Mutations in a minibinder against an SMI1/KNR4 family protein

The target was an SMI1/KNR4 family protein from Chitinophagaceae, possibly a single domain of it.

Target sequence: MNNADSLIKELKRFSSRIITFGDPIYDNRIPEFEMRHSLFLPKDYKYIINQTNGFSLMGNTVLGIYKISTIDSLESAYIREHNLVKVPMYKHIVPFSPDGQGNYYCFNTLEHTNGGTSCEIIFWLSNYQYTDEDKPEVVYDTFVDFVNEVFIDWTLEDYDYHGNRKK

Starting binder, 66 residues: MSEELKELEGMSEEELIEYIEEFMKEYPDDPFVKLAGEELAKGNMSTYQYKFFVRVLLKKYPELRK

The two are predicted to dock like this:
Amino acid sequence: MNNADSLIKELKRFSSRIITFGDPIYDNRIPEFEMRHSLFLPKDYKYIINQTNGFSLMGNTVLGIYKISTIDSLESAYIREHNLVKVPMYKHIVPFSPDGQGNYYCFNTLEHTNGGTSCEIIFWLSNYQYTDEDKPEVVYDTFVDFVNEVFIDWTLEDYDYHGNRKK
Amino acid sequence: MSEELKELEGMSEEELIEYIEEFMKEYPDDPFVKLAGEELAKGNMSTYQYKFFVRVLLKKYPELRK
């Protein structure tokens, strides 16, 4: 997981004032989640989450397996978006990062990428009824690509690693 | 950084907005185009959010590439 190691190293360059990491995971809760929902999470996400149970940068959040304070867990978001909303997600779609407007960046766990180490990242519009002819947009090829762009590149375009605006 | 994002790096905010407006005109029923239009109307998108929408929509509708 050279790409995932590089991502963790890059995330750790940000000041603790603007990035928050979850604790490392010491148990088998990821496999239990996968078994309960009959799915496999992408290996790059699992590798990162074992080292940090979710993380937040400048208000953007990647959900971990355990709930942290007021932040959803992966499973609590999964259950809500599959059972409690007006238009449930398809079973193989796993929400992992909220957009702040009720929508989610999600794993498409059936569409493997990067030699099987990741999966397609889709953007799921809340309350929209998708069909076979009108599918959620694929926005990134891997979880690591998503984090590199939406968290790191988007932050560094306007801010430095300490959260100071560059202009 | 994706090759598609690099293509957009030199575009002004005005050029990116023109793309979104053209998508709204040509594909008004596309839900992702509608989302882009709603965010444009709010007037609080960042430059990289404009680029994100244009990148995804040009991938979907390459015929609108200028």

All structures and binding outcomes here are a computer model's predictions, and none was measured.

1. E39M greatly improved predicted binding over the starting binder, the first reference. In helix 3 of the binder, E39 had only grazed target Q101, and the methionine made no steady target contact, so the contacts did not explain the gain. One possibility is that it helped to remove a negative charge near the target loop carrying both Q101 and the acidic D99. This mutant became the reference.

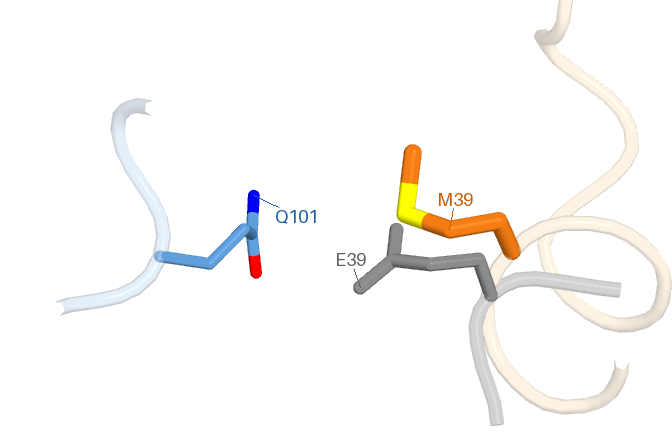
E39M beside target Q101, with the old side chain in gray, the new one in orange and target residues in blue, as in every close-up. Only one of the repeated predictions is pictured each time, with dashes for its possible hydrogen bonds; the text counts only contacts that most of the models share.

2. F52L reduced predicted binding. From helix 4, the phenylalanine had packed against target Y105, V139, Y140 and W154, a largely aromatic patch. Leucine kept V139 and Y140 but lost Y105 and W154, while binder Y48 picked up a contact with target E149. The smaller side chain probably covered this patch less fully than a flat ring did. F52 was retained.

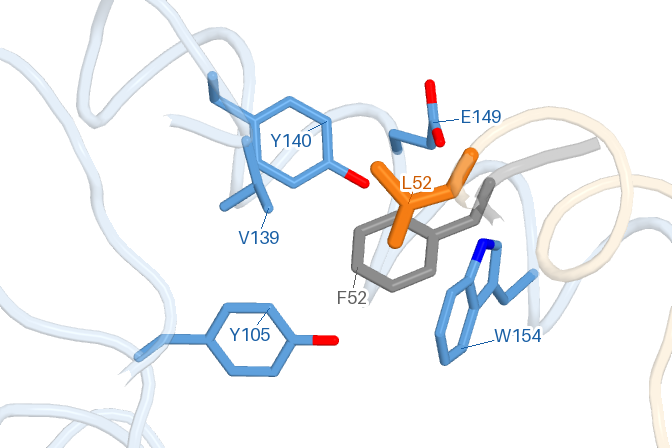
F52L with target Y105, V139, Y140, E149 and W154.

3. With K59H, predicted binding was essentially unchanged. The lysine, in helix 4, had only brushed target V138, and histidine had no consistent contact with the target. The position appeared to lie at the margin of the interface, where there was little to lose. The reference stayed as it was.

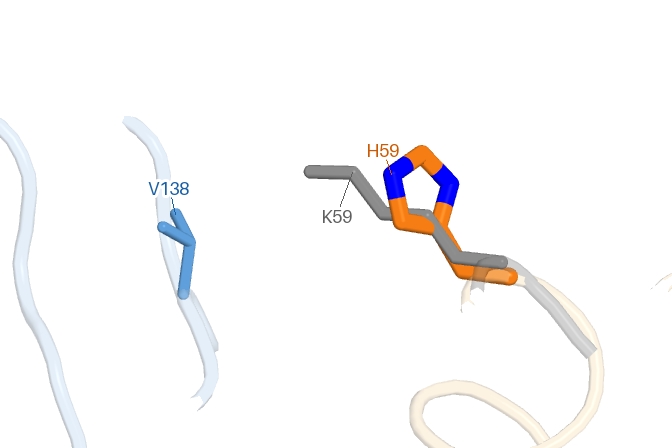
K59H beside target V138.

4. The double mutant Q49L/R55V was far less likely to bind, by the model. Both positions lay in helix 4. Q49 had rested against target W154, while R55 had hydrogen-bonded to the backbone of target V139, packed against Y140 and formed a salt bridge with E149. The model could not place the mutant on the target with confidence. Valine cannot make the polar contacts of arginine and is a poor helix former, but the damage could not be assigned to either mutation alone. Neither was kept.

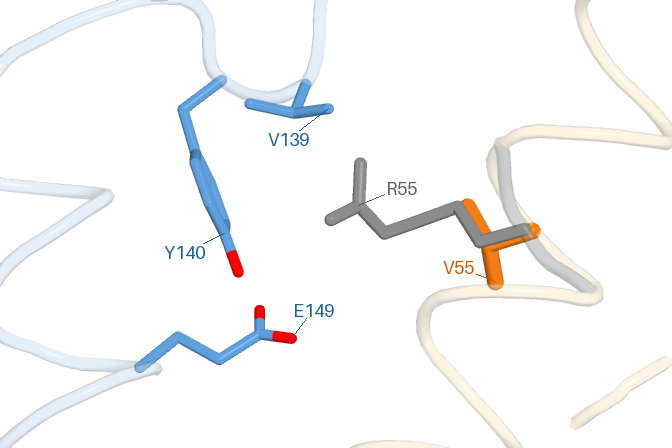
R55V with target V139, Y140 and E149, the mutant overlaid on the reference's pose.

5. F52Y was predicted to be very harmful. It added only a hydroxyl to the ring that had lain against target Y105, V139, Y140 and W154, yet no reliable binding pose remained. The site may have had no room for that group, or may have buried it without a good hydrogen-bond partner. Together with F52L, this suggested a demand for both the size and the nonpolar character of phenylalanine, which stayed in place.

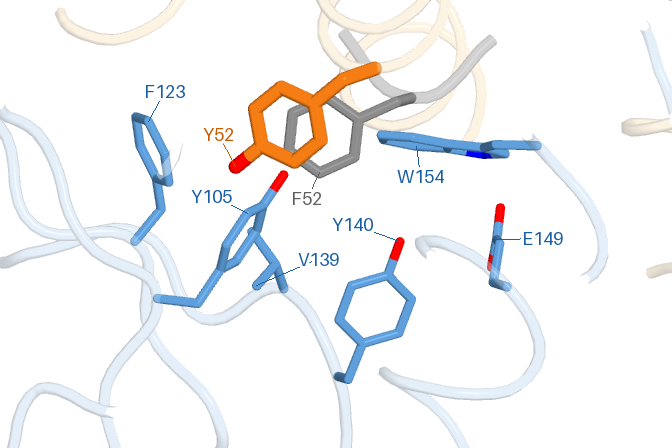
F52Y among target Y105, F123, V139, Y140, E149 and W154.

6. Predicted binding was sharply reduced by D30R/V56Y. D30, in a binder loop, had sat close to the like-charged target E137, and V56 in helix 4 had packed against E137 and V139. The mutant's placement was too uncertain for new contacts to be read. Arginine might have been expected to relieve the charge repulsion, whereas tyrosine might have crowded a space suited to valine, but the pair did not separate these effects. Both mutations were dropped.

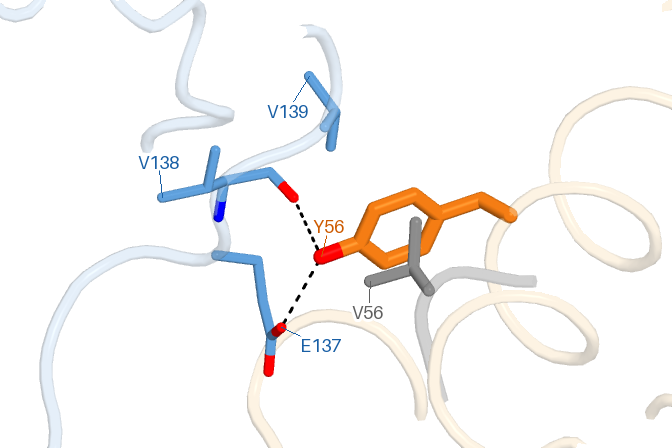
V56Y with target E137, V138 and V139.

7. R55M was predicted to be harmless. The hydrogen bond to the target V139 backbone, the packing on Y140 and the salt bridge with E149 all disappeared, leaving methionine in faint contact with V139. Binder F32 also lost target E137, and binder V56 lost V139, while the backbone of binder S2 gained a hydrogen bond to E149. The arginine's contacts therefore seemed less necessary than they looked, and their loss alone was unlikely to explain mutant 4. With no gain, the reference kept R55.

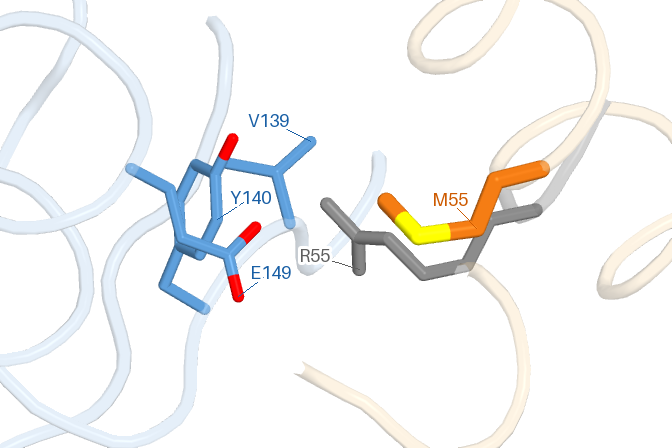
R55M with target V139, Y140 and E149.

8. K59I left predicted binding about where it was. Like histidine before it, isoleucine gave up the lysine's glancing contact with target V138 and formed no lasting one of its own. Similar outcomes for charged, polar and hydrophobic side chains suggested that this position contributed little to the interface. K59 remained.

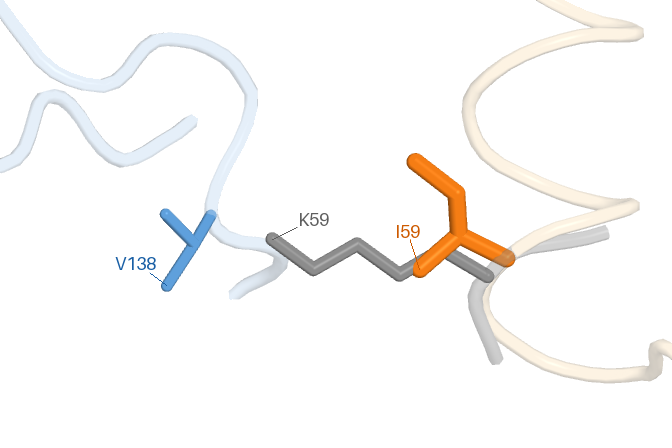
K59I beside target V138.

9. L35F/S46T made the binder more likely to bind, by the model. In helix 3, L35 had packed against target F123 and L125, and phenylalanine kept these contacts while also reaching Q101. In the loop before helix 4, S46 had made no steady target contact, and threonine just touched target D158. A broader ring on a hydrophobic patch was a plausible source of the gain, but neither mutation was tested alone. Both joined E39M in the new reference.

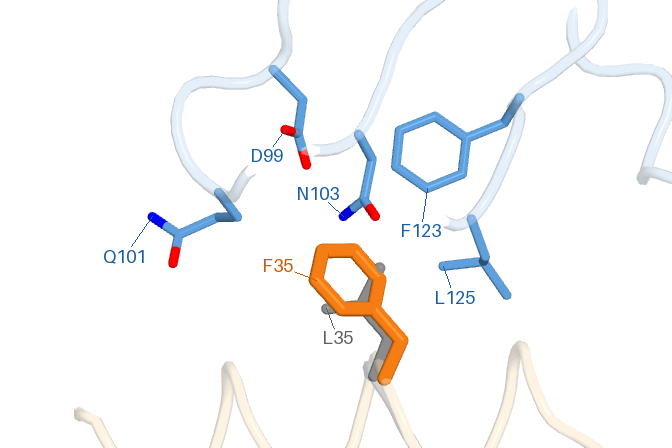
L35F with target D99, Q101, N103, F123 and L125.

10. The reversion M39E was predicted to be strongly harmful. In the current reference, M39 packed against target Q101, and restoring glutamate left the model without a dependable pose for the complex. This agreed with mutant 1 in a different background. Because methionine had been favored there even without a steady contact, avoiding the negative charge may have mattered more than the packing itself. M39 was kept.

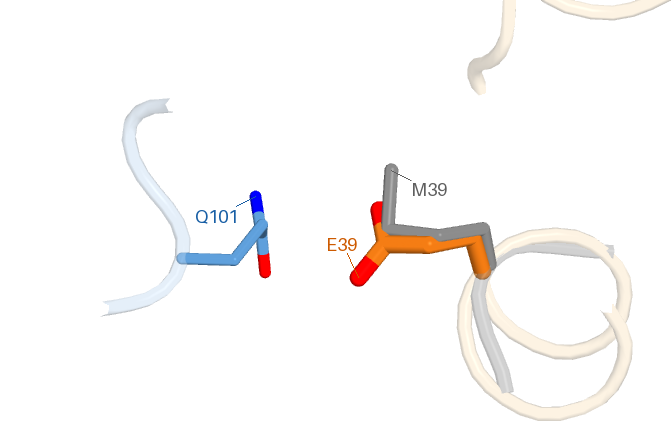
M39E beside target Q101, the mutant overlaid on the reference's pose.

11. Y48L improved predicted binding. Near the start of helix 4, leucine packed against the same target residues as tyrosine had, D153, W154 and E157, and preserved the backbone hydrogen bond to E157. The differences appeared elsewhere in the binder. T46 now packed against E157 and hydrogen-bonded to it, the T47 backbone also bonded to E157, and F52 lost its contact with target Y105. The smaller side chain may have let the neighboring loop settle closer to the target helix. Y48L was carried into the reference.

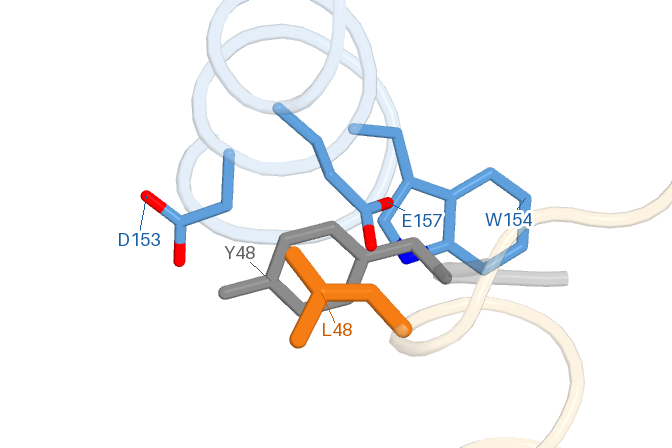
Y48L with target D153, W154 and E157.

12. For P31W/F52W, predicted binding was greatly reduced. P31, at the start of helix 3, had packed against target L125 and Y128, and tryptophan extended this to Y130 and E137. W52 retained the contacts of F52 with target V139, Y140 and W154, added Y105 and F123, and hydrogen-bonded to Y140. More extensive contact thus came with a worse prediction. The bulky rings may have strained the fit, although the contacts did not show this and neither mutation could be blamed alone. The reference was unchanged.

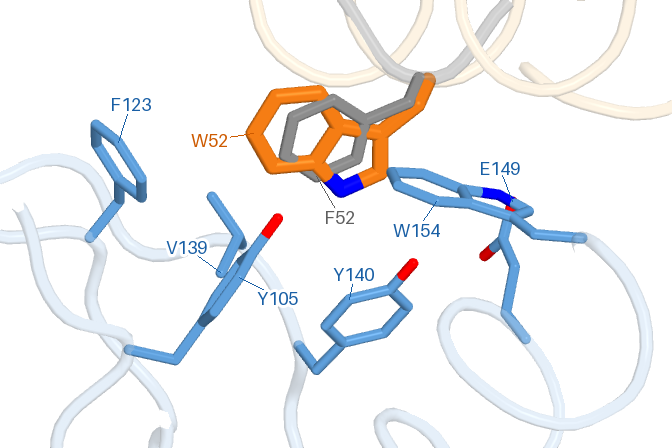
F52W among target Y105, F123, V139, Y140, E149 and W154.

13. P31F on its own was predicted to be harmful. Phenylalanine stayed against target Y128 but lost the proline's contact with L125, and a new salt bridge between binder K60 and target D134 did not make up the difference. A rigid ring may have been unable to sit against both L125 and Y128 as the compact proline did. The mutation was not adopted.

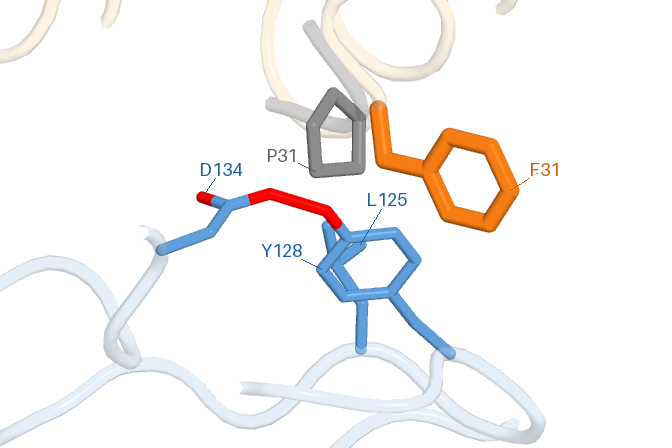
P31F with target L125, Y128 and D134.

14. P31Q made no appreciable difference to predicted binding. Glutamine packed against both target L125 and Y128, as proline had. Proline itself therefore seemed dispensable, and the trouble with phenylalanine more likely lay in its bulk or shape than in the loss of a rigid backbone. A slimmer, flexible side chain could apparently adapt to the site. The reference kept P31.

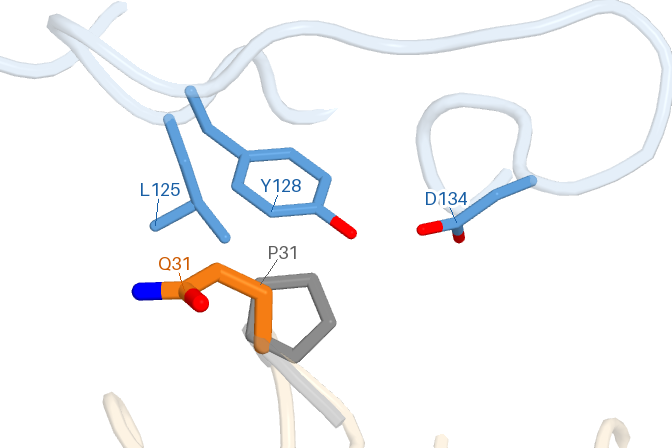
P31Q with target L125, Y128 and D134.

15. F35K/T46K was much less likely to bind, by the model. K35 still packed against target F123 and L125, traded packing on Q101 for a hydrogen bond, and formed a salt bridge with D99. K46 lay against target W154 but lost the threonine's packing and hydrogen bond with E157. Binder M39 and K42 also lost their contacts with Q101. The new salt bridge apparently did not offset these losses, or the cost of placing a charge by a hydrophobic patch, though each lysine's share was unresolved. Neither was kept.

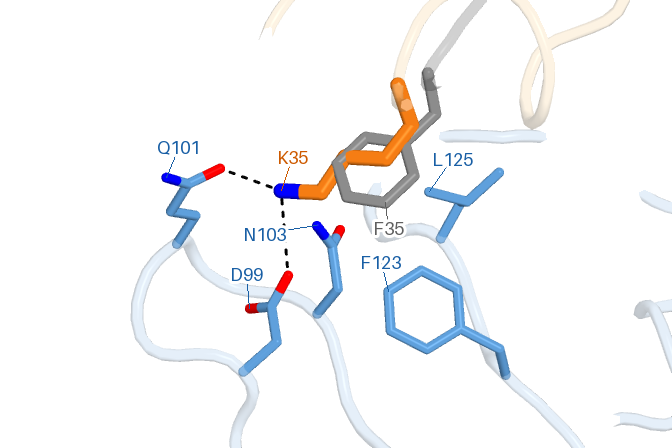
F35K with target D99, Q101, N103, F123 and L125.

16. Q49N was predicted to be neutral. The glutamine in helix 4 had packed against target W154, and the shorter asparagine scarcely reached it. That contact seemed to contribute little, perhaps because binder L48 and F52 also lay against W154. Q49 was retained.

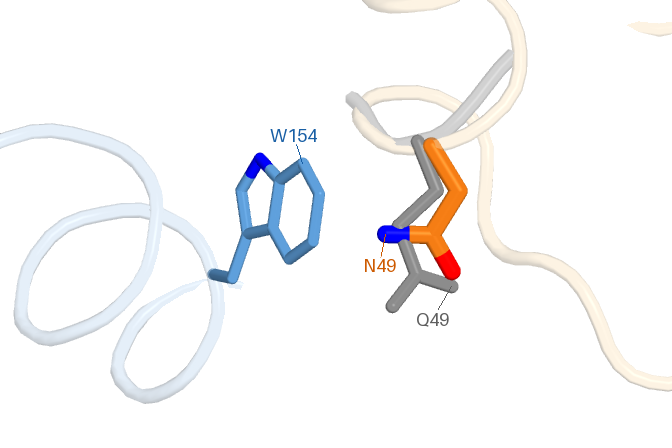
Q49N beside target W154.

The best design overall was mutant 11, carrying L35F/E39M/S46T/Y48L. Its predicted binding was greatly improved over the starting binder, and its interface was modelled with confidence.

Final sequence: MSEELKELEGMSEEELIEYIEEFMKEYPDDPFVKFAGEMLAKGNMTTLQYKFFVRVLLKKYPELRK

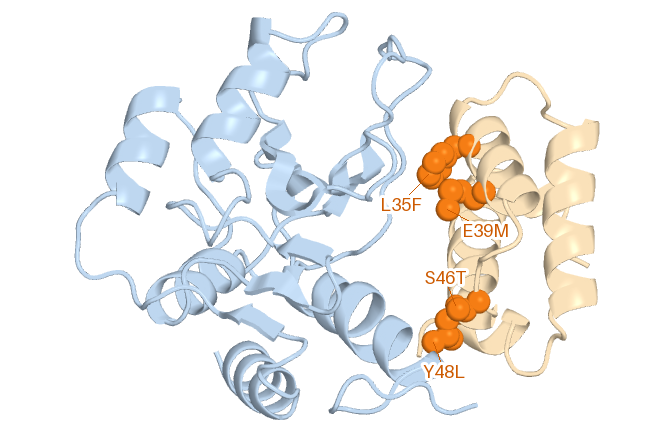
The whole final complex, with the target in pale blue, the binder in pale orange and the side chains that differ from the start as orange spheres.

The predictions favored an interface carried by binder helices 3 and 4 and the loop between them, with well-fitted nonpolar side chains. On helix 3, F32 and F35 covered target F123, with F35 also reaching L125 and Q101. Position 39, beside Q101, strongly favored methionine over glutamate. Position 31, against target L125 and Y128, accepted proline or glutamine but did worse with phenylalanine.

On helix 4, position 52 favored phenylalanine against target V139, Y140 and W154, over both the smaller leucine and the more polar tyrosine. Position 48 favored leucine over tyrosine, with T46 and the backbone of residues 47 and 48 hydrogen-bonding to target E157. The support for F35 and T46 came only from paired mutations. Binder K42 bonded to target Q101, and V56 and K60 met E137, but these were not tested individually. Positions 49, 55 and 59 tolerated asparagine, methionine, and histidine or isoleucine, respectively.

The predictions argued against an acid at 39, an added hydroxyl at 52 and a bulky ring at 31. They also disfavored, as pairs, tryptophans at 31 and 52, lysines at 35 and 46, Q49L/R55V and D30R/V56Y. On this target, extra contacts or a new salt bridge did not by themselves improve predicted binding.